# Fitting a minibinder to a Campylobacter DUF3847 protein

A lone tryptophan marks the binding site on this target, a DUF3847 domain-containing protein from Campylobacter.

Target sequence, possibly one domain of the protein: MTTQQKQENLDYLYIEKLKTKSERQLKIMLDTLEKEIVKIQAEKTKLDKKFENRLKYRIKKGHFIKDALMEKWRTPNKELLEAIQEVKNGETTTYNSIDEMMKDLQQ

Starting minibinder, 80 residues: PSRYDRRLRFFEQLQKLQDSGEVSVADLAEVIRENKETLEEVIQRVQGDKLTAPKSASNPKALVAVLFMMIFEAVDKEAQ

Computed backbone of the complex, before any changes:
Amino acid sequence: MTTQQKQENLDYLYIEKLKTKSERQLKIMLDTLEKEIVKIQAEKTKLDKKFENRLKYRIKKGHFIKDALMEKWRTPNKELLEAIQEVKNGETTTYNSIDEMMKDLQQ
Amino acid sequence: PSRYDRRLRFFEQLQKLQDSGEVSVADLAEVIRENKETLEEVIQRVQGDKLTAPKSASNPKALVAVLFMMIFEAVDKEAQ
């Protein structure tokens, strides 16, 4: 018996049970259930907020780590030092666009 | 993704190319193409309307170094 079939059997039994109840009993049962639904919705909202705060905090720490990584990578390598010196010496090429630069790179 | 996250991703891709030892023109071109909007924003922040690069920038390794320099300069200007 599948999980779906078990649930369908439980629903049938519940419906048959309801047929034995008075109008007054059904109204009380409905009122109780509606109050439980509101309570569950409130609990879900509170839990969602808690997870949102946990996620926000992790995202924020991720940005701090990314900042720290960028600072670790700031140390110039040989090619960067040579490029800096060329700029200081005025040894530059000016392109009107990235596409123009890419043509030069790819020949 | 934020502008900051796009710059960090671009920088990480450049770092990966540099760490591989030999930078192929094809790989660098693909990284630049994938990050063209981000690079345009960095150029605008650092140099304005035109791209001024060292004459050695036709060398892929040198171009990677220039792109690193420009990203850091943009970050430094935004931190002021």
């Amino acid at each position: 018996m599948t999980t779906q079939q078990k649930q369908e059997n439980l629903d049938y039994l519940y419906i048959e049970k309801l047929k034995t109840k008075s109008e007054r009993q059904l109204k009380i049962m409905l009122d109780t259930l509606e109050k439980e639904i509101v309570k569950i919705q409130a609990e879900k909202t509170k839990l969602d907020k808690k997870f949102e705060n946990r996620l926000k905090y992790r995202i924020k720490k991720g940005h701090f780590i990314k900042d720290a990584l960028m600072e670790k990578w700031r140390t110039p390598n040989k090619e960067l030092l040579e490029a800096i010196q060329e700029v200081k010496n005025g040894e530059t090429t000016t392109y009107n666009s990235i596409d123009e630069m890419m043509k030069d790179l790819q020949q | 993704p934020s502008r900051y996250d796009r710059r960090l991703r671009f920088f990480e891709q450049l770092q990966k190319l540099q760490d591989s030892g030999e930078v192929s023109v094809a790989d660098l071109a693909e990284v630049i193409r994938e990050n063209k909007e981000t690079l345009e924003e960095v150029i605008q922040r650092v140099q304005g309307d035109k791209l001024t690069a060292p004459k050695s920038a036709s060398n892929p390794k040198a171009l990677v170094a220039v792109l690193f320099m420009m990203i850091f300069e943009a970050v430094d200007k935004e931190a002021q």

That tryptophan, W73, lies on a target helix that meets binder helices 1 and 3. Binder helix 2 lies along target residues I98 to Q106, and a short binder strand pairs with the target strand at T93 and Y95.

None of these binders has been made or assayed; their structures and binding effects are all computed. Each mutant is built on the working design, the best so far, and compared with it. Mutations are always in the binder and carry forward only where stated.

## 1. A65->S

A65, in helix 3, rests against target E79 and L80. What does adding a hydroxyl do?

Result: Predicted binding is about the same. Serine keeps both contacts and hydrogen-bonds to target N77, a gain that may only repay the cost of shedding water.

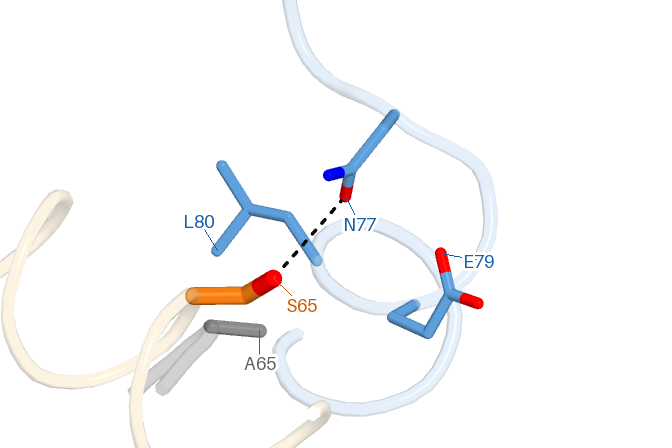
A65->S beside target N77, E79 and L80, with the old side chain gray, the new one orange and target residues blue. The close-ups each come from a single predicted structure, whose polar contacts are dashed; the text follows the consensus of the predictions, so the two can differ.

## 2. L63->V

L63, in helix 3, touches target M101 and L105. How does the shorter valine compare?

Result: The mutant scores level with the working design. Its pose is uncertain, so contacts cannot explain the tolerance.

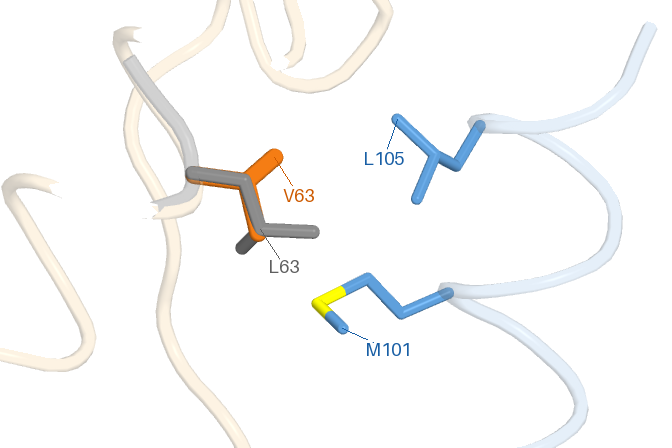
L63->V with target M101 and L105.

## 3. L39->F

L39, in helix 2, leans on target I98. What happens with an aromatic ring here?

Result: The mutation is predicted to impair binding. No reliable structure emerges, but a rigid ring may fit this space less well than leucine.

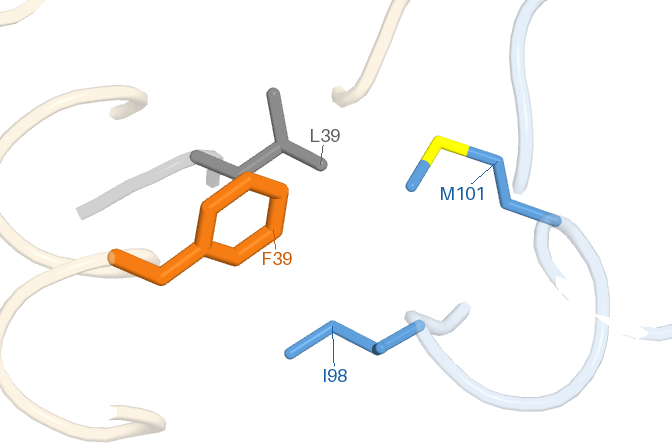
L39->F near target I98 and M101.

## 4. F72->L

The ring of F72, in helix 3, meets target M70, W73 and R74. How does leucine fare?

Result: Predicted binding hardly moves. Leucine cannot be placed with confidence, though the outcome suggests that the ring is dispensable.

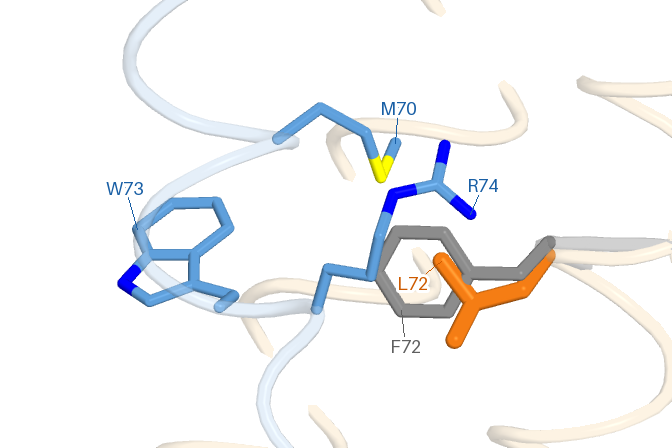
F72->L beside target M70, W73 and R74.

## 5. L8->F

L8, in helix 1, lies against target K66 and M70. What does a larger hydrophobic side chain do?

Result: It is predicted to improve binding, and L8->F enters the working design. The ring keeps both neighbors and reaches target L69 and W73, while binder D5 gains a hydrogen bond to target H63. Fuller coverage of this nonpolar patch is the likely benefit.

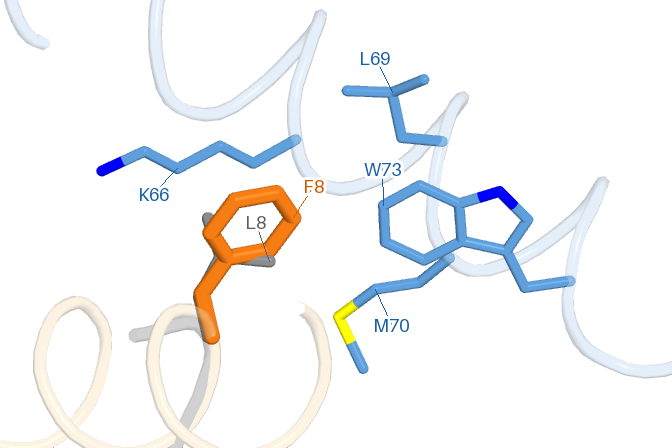
L8->F with target K66, L69, M70 and W73.

## 6. G21->R

G21, in a loop, only grazes target E79. Does a long, positive side chain change anything?

Result: The mutant scores about the same. Arginine finds no lasting partner on the target and probably stays in solvent.

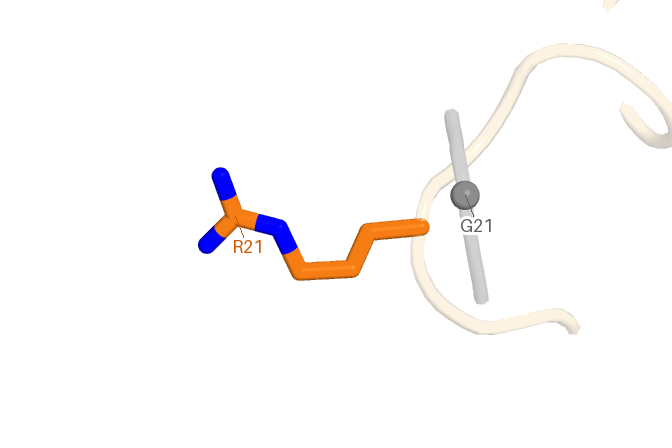
G21->R, with the old binder laid onto the new pose and no target residue near enough to draw.

## 7. A29->L

A29, in helix 2, contacts target Q106. What follows from extending it to leucine?

Result: Predicted binding is essentially unchanged. Leucine also reaches target M102 and L105, but binder V25 loses touch with Q106, so gain and loss may cancel.

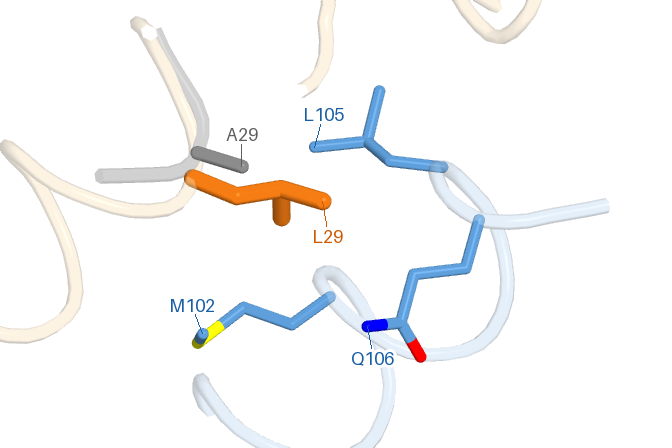
A29->L beside target M102, L105 and Q106.

## 8. L51->F

L51, in the strand, shares a backbone hydrogen bond with target Y95 and touches M101. How does phenylalanine compare?

Result: The two score alike. The ring lies against target Y95 and M101, and the backbone bond persists. Strand pairing may matter more here than side-chain size.

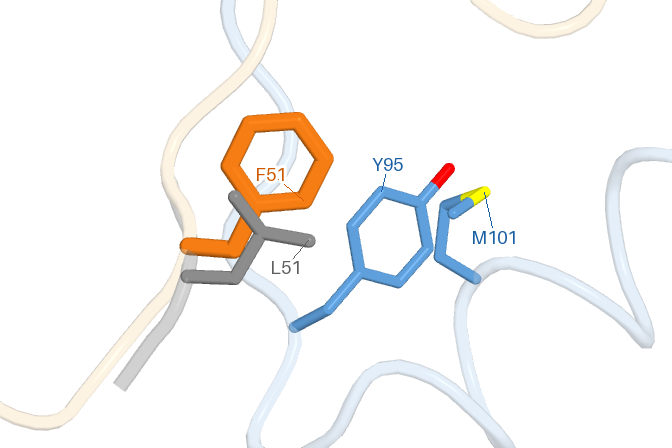
L51->F with target Y95 and M101.

## 9. K61->Q

K61, in helix 3, forms a salt bridge with target E79. What happens without its charge?

Result: Predicted binding holds steady. The bridge disappears and glutamine only brushes E79, suggesting that this ion pair contributes little, as is common where water competes.

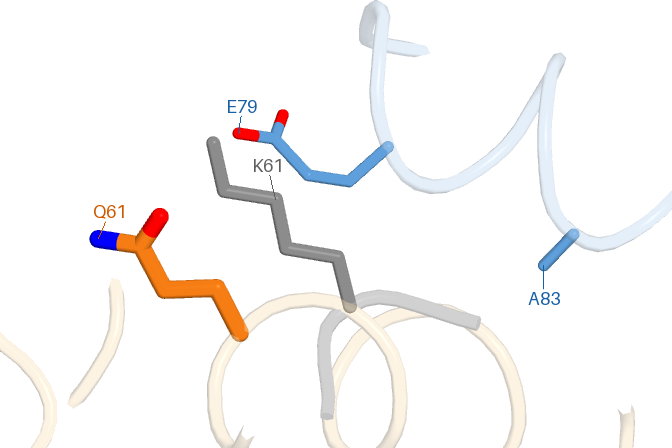
K61->Q near target E79 and A83.

## 10. E12->I/Q18->V

In helix 1, E12 skims target W73 and Q18 contacts target L80. What if both become hydrophobic?

Result: The mutant scores far below the working design and has no dependable pose. Both new residues branch at the beta carbon, which could destabilize the helix, but neither can be blamed individually.

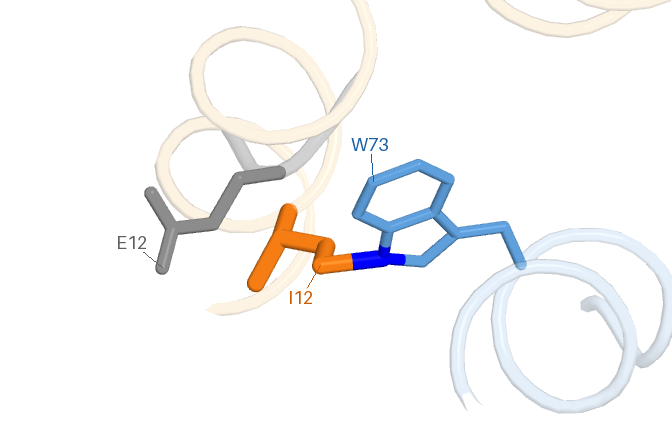
E12->I beside target W73.

## 11. F8->N

F8, in helix 1, covers target K66, L69, M70 and W73. How does a small polar amide fare there?

Result: Asparagine is predicted to impair binding. Its placement is uncertain, but it is probably too short and polar to cover this patch.

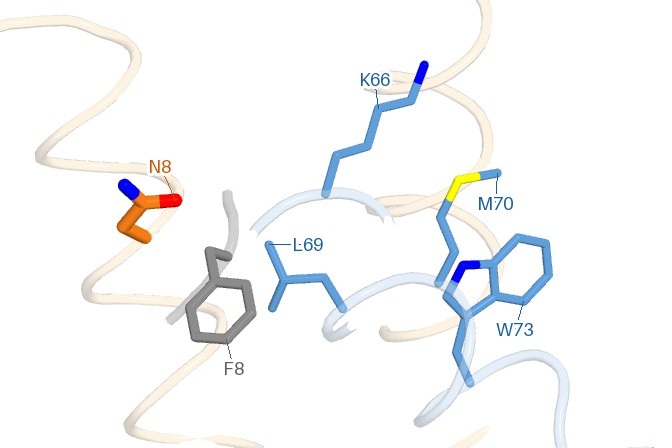
F8->N with target K66, L69, M70 and W73.

## 12. F11->L

F11, a helical turn beyond F8, touches target M70 and W73. What does trading its ring for leucine do?

Result: The mutant scores above the working design and replaces it. Leucine keeps both contacts, while binder D5 loses its hydrogen bond to target H63. The contacts do not explain the gain; perhaps leucine fits more easily beside F8.

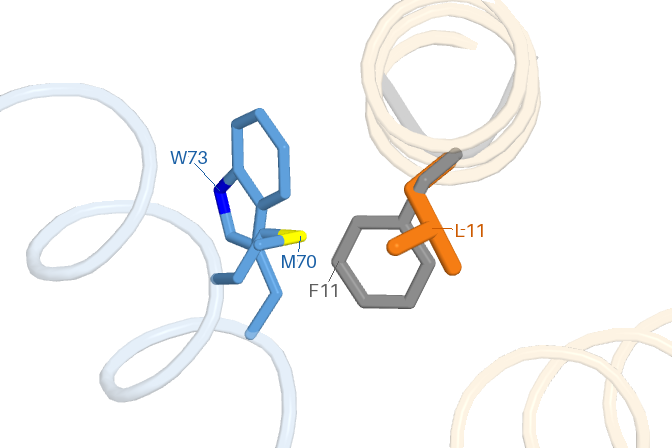
F11->L beside target M70 and W73.

## 13. D76->K

D76, in helix 3, makes a salt bridge with target R74. What does reversing its charge do?

Result: The reversal is predicted to impair binding. Lysine pairs with target E71 instead. Binder I32, A53 and F72 lose contact with target M101, Y95 and W73, respectively, although binder P54 and K55 gain contacts around target E86. An acid probably suits the neighborhood of R74 better.

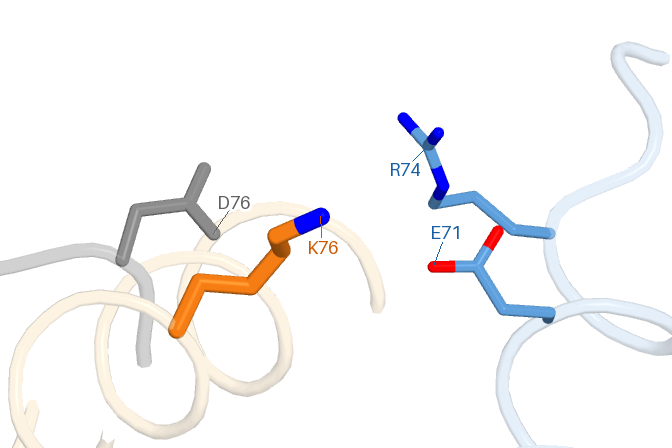
D76->K with target E71 and R74.

## 14. K61->H

K61 still pairs with target E79. How does the shorter, mostly neutral histidine compare?

Result: It scores on a par with lysine despite making no stable target contact. As with glutamine, the bridge appears expendable.

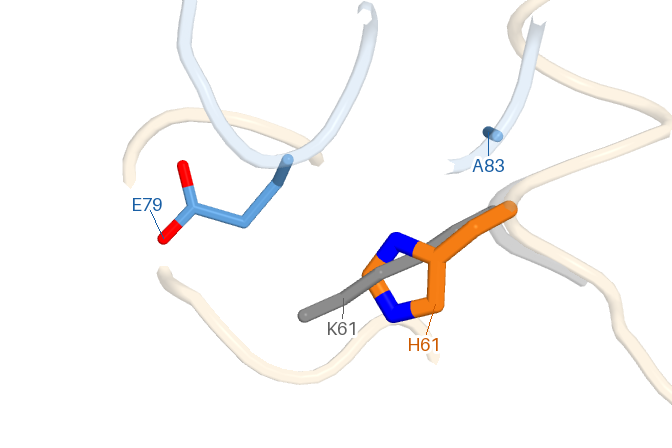
K61->H near target E79 and A83.

## 15. F8->K/L51->Y

F8 spans target K66, L69, M70 and W73, while L51 bonds to the backbone of target Y95 and touches M101. What do lysine and tyrosine do together?

Result: The pair is predicted to impair binding severely. K8 merely grazes target M70, and binder Y4 loses its hydrogen bonds to the backbone of target H63 and D67. Y51 makes the same contacts as the tolerated phenylalanine. Suspicion therefore falls on position 8, although this mutant does not isolate it.

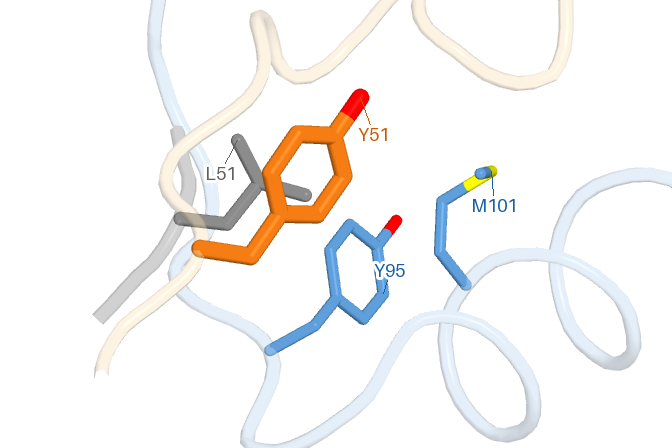
L51->Y with target Y95 and M101.

## 16. Y4->F

Y4, in helix 1, hydrogen-bonds to target H63 and D67 and rests on H63, K66 and M70. What happens without its hydroxyl?

Result: Predicted binding stays about level. The hydrogen bonds vanish, but the ring contacts target H63, K66, D67 and M70, suggesting that packing is the main contribution here.

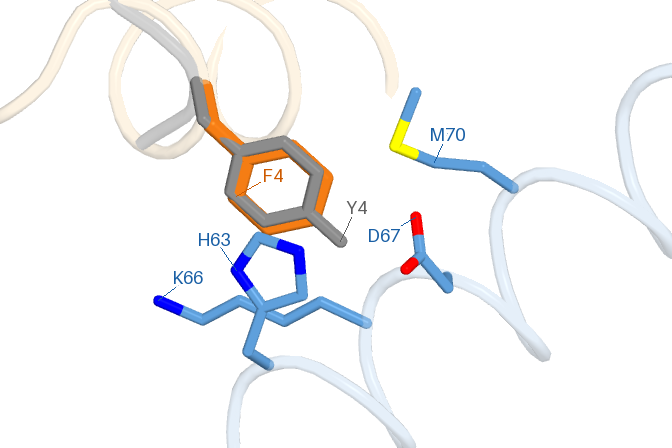
Y4->F beside target H63, K66, D67 and M70.

## 17. L39->Y

L39, in helix 2, sits against target I98. How does a ring with a polar tip fare?

Result: The mutant scores below the working design. Tyrosine still touches I98, but binder L28, A29 and I32 lose contact with target L105, Q106 and M101, respectively. Together with L39->F, this suggests that a ring here disturbs the seating of helix 2.

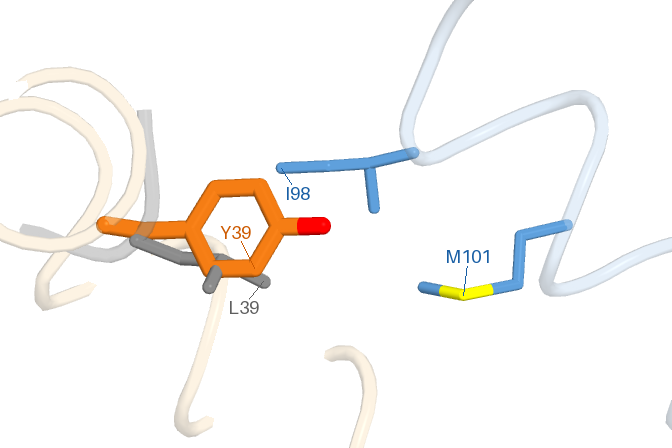
L39->Y near target I98 and M101.

## 18. A53->L/V75->I

A53, in the strand, pairs with the backbone of target T93 and touches Y95. V75, in helix 3, has no consistent target contact. What does enlarging both do?

Result: Binding is predicted to improve, and both mutations join the working design. L53 keeps alanine's contacts, and I75 lightly brushes target M70 and R74. Binder P54 now meets target A83 and E86, and the backbone of binder K55 bonds to E86, while binder I32 and L63 lose target M101. The strand and adjoining loop may sit better, but neither mutation can be credited alone.

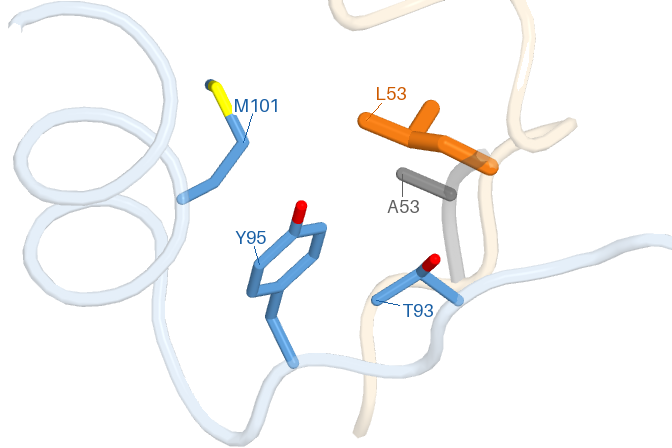
A53->L with target T93, Y95 and M101.

## 19. F68->K

F68, in helix 3, makes only glancing contact with target W73. What does a flexible, charged side chain do?

Result: This mutant scores above the working design and takes its place. Lysine lies against W73 and hydrogen-bonds to its backbone. A long hydrocarbon stem with an amino tip probably suits this spot because it offers both packing and a hydrogen-bond donor.

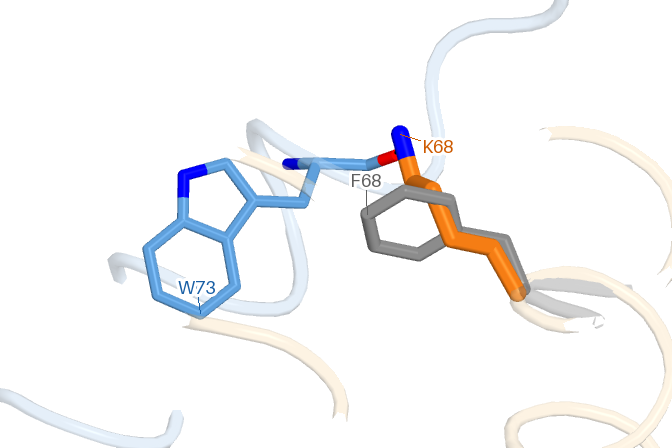
F68->K beside target W73.

## What the predictions favor

The best design carries L8->F/F11->L/A53->L/F68->K/V75->I. It scores far above the start, and its interface is modelled with confidence.

Final sequence: PSRYDRRFRFLEQLQKLQDSGEVSVADLAEVIRENKETLEEVIQRVQGDKLTLPKSASNPKALVAVLKMMIFEAIDKEAQ

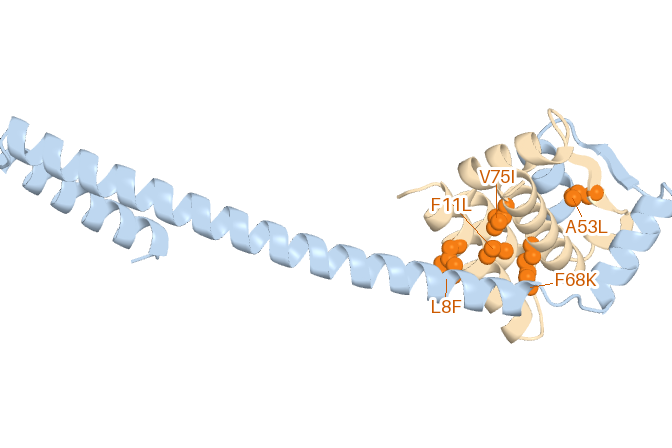
The whole final complex, with the target pale blue, the binder pale orange and side chains that differ from the start as orange spheres.

Around target M70 and W73, the predictions favor phenylalanine at binder position 8, leucine at 11 and lysine at 68, with aspartate at 76 facing target R74. Binder position 4 accepts tyrosine or phenylalanine, and 72 accepts phenylalanine or leucine.

Against target I98, they favor leucine at binder position 39. The binder strand pairs with target Y95 and T93 through positions 51 and 53. Leucine or phenylalanine serves at 51, and leucine at 53 is favored in combination with isoleucine at 75. The substitutions tried at 21, 29, 61, 63 and 65 make little predicted difference.

The predictions argue against polar residues at binder position 8, aromatic rings at 39, a positive charge at 76, and the paired beta-branched substitutions at 12 and 18.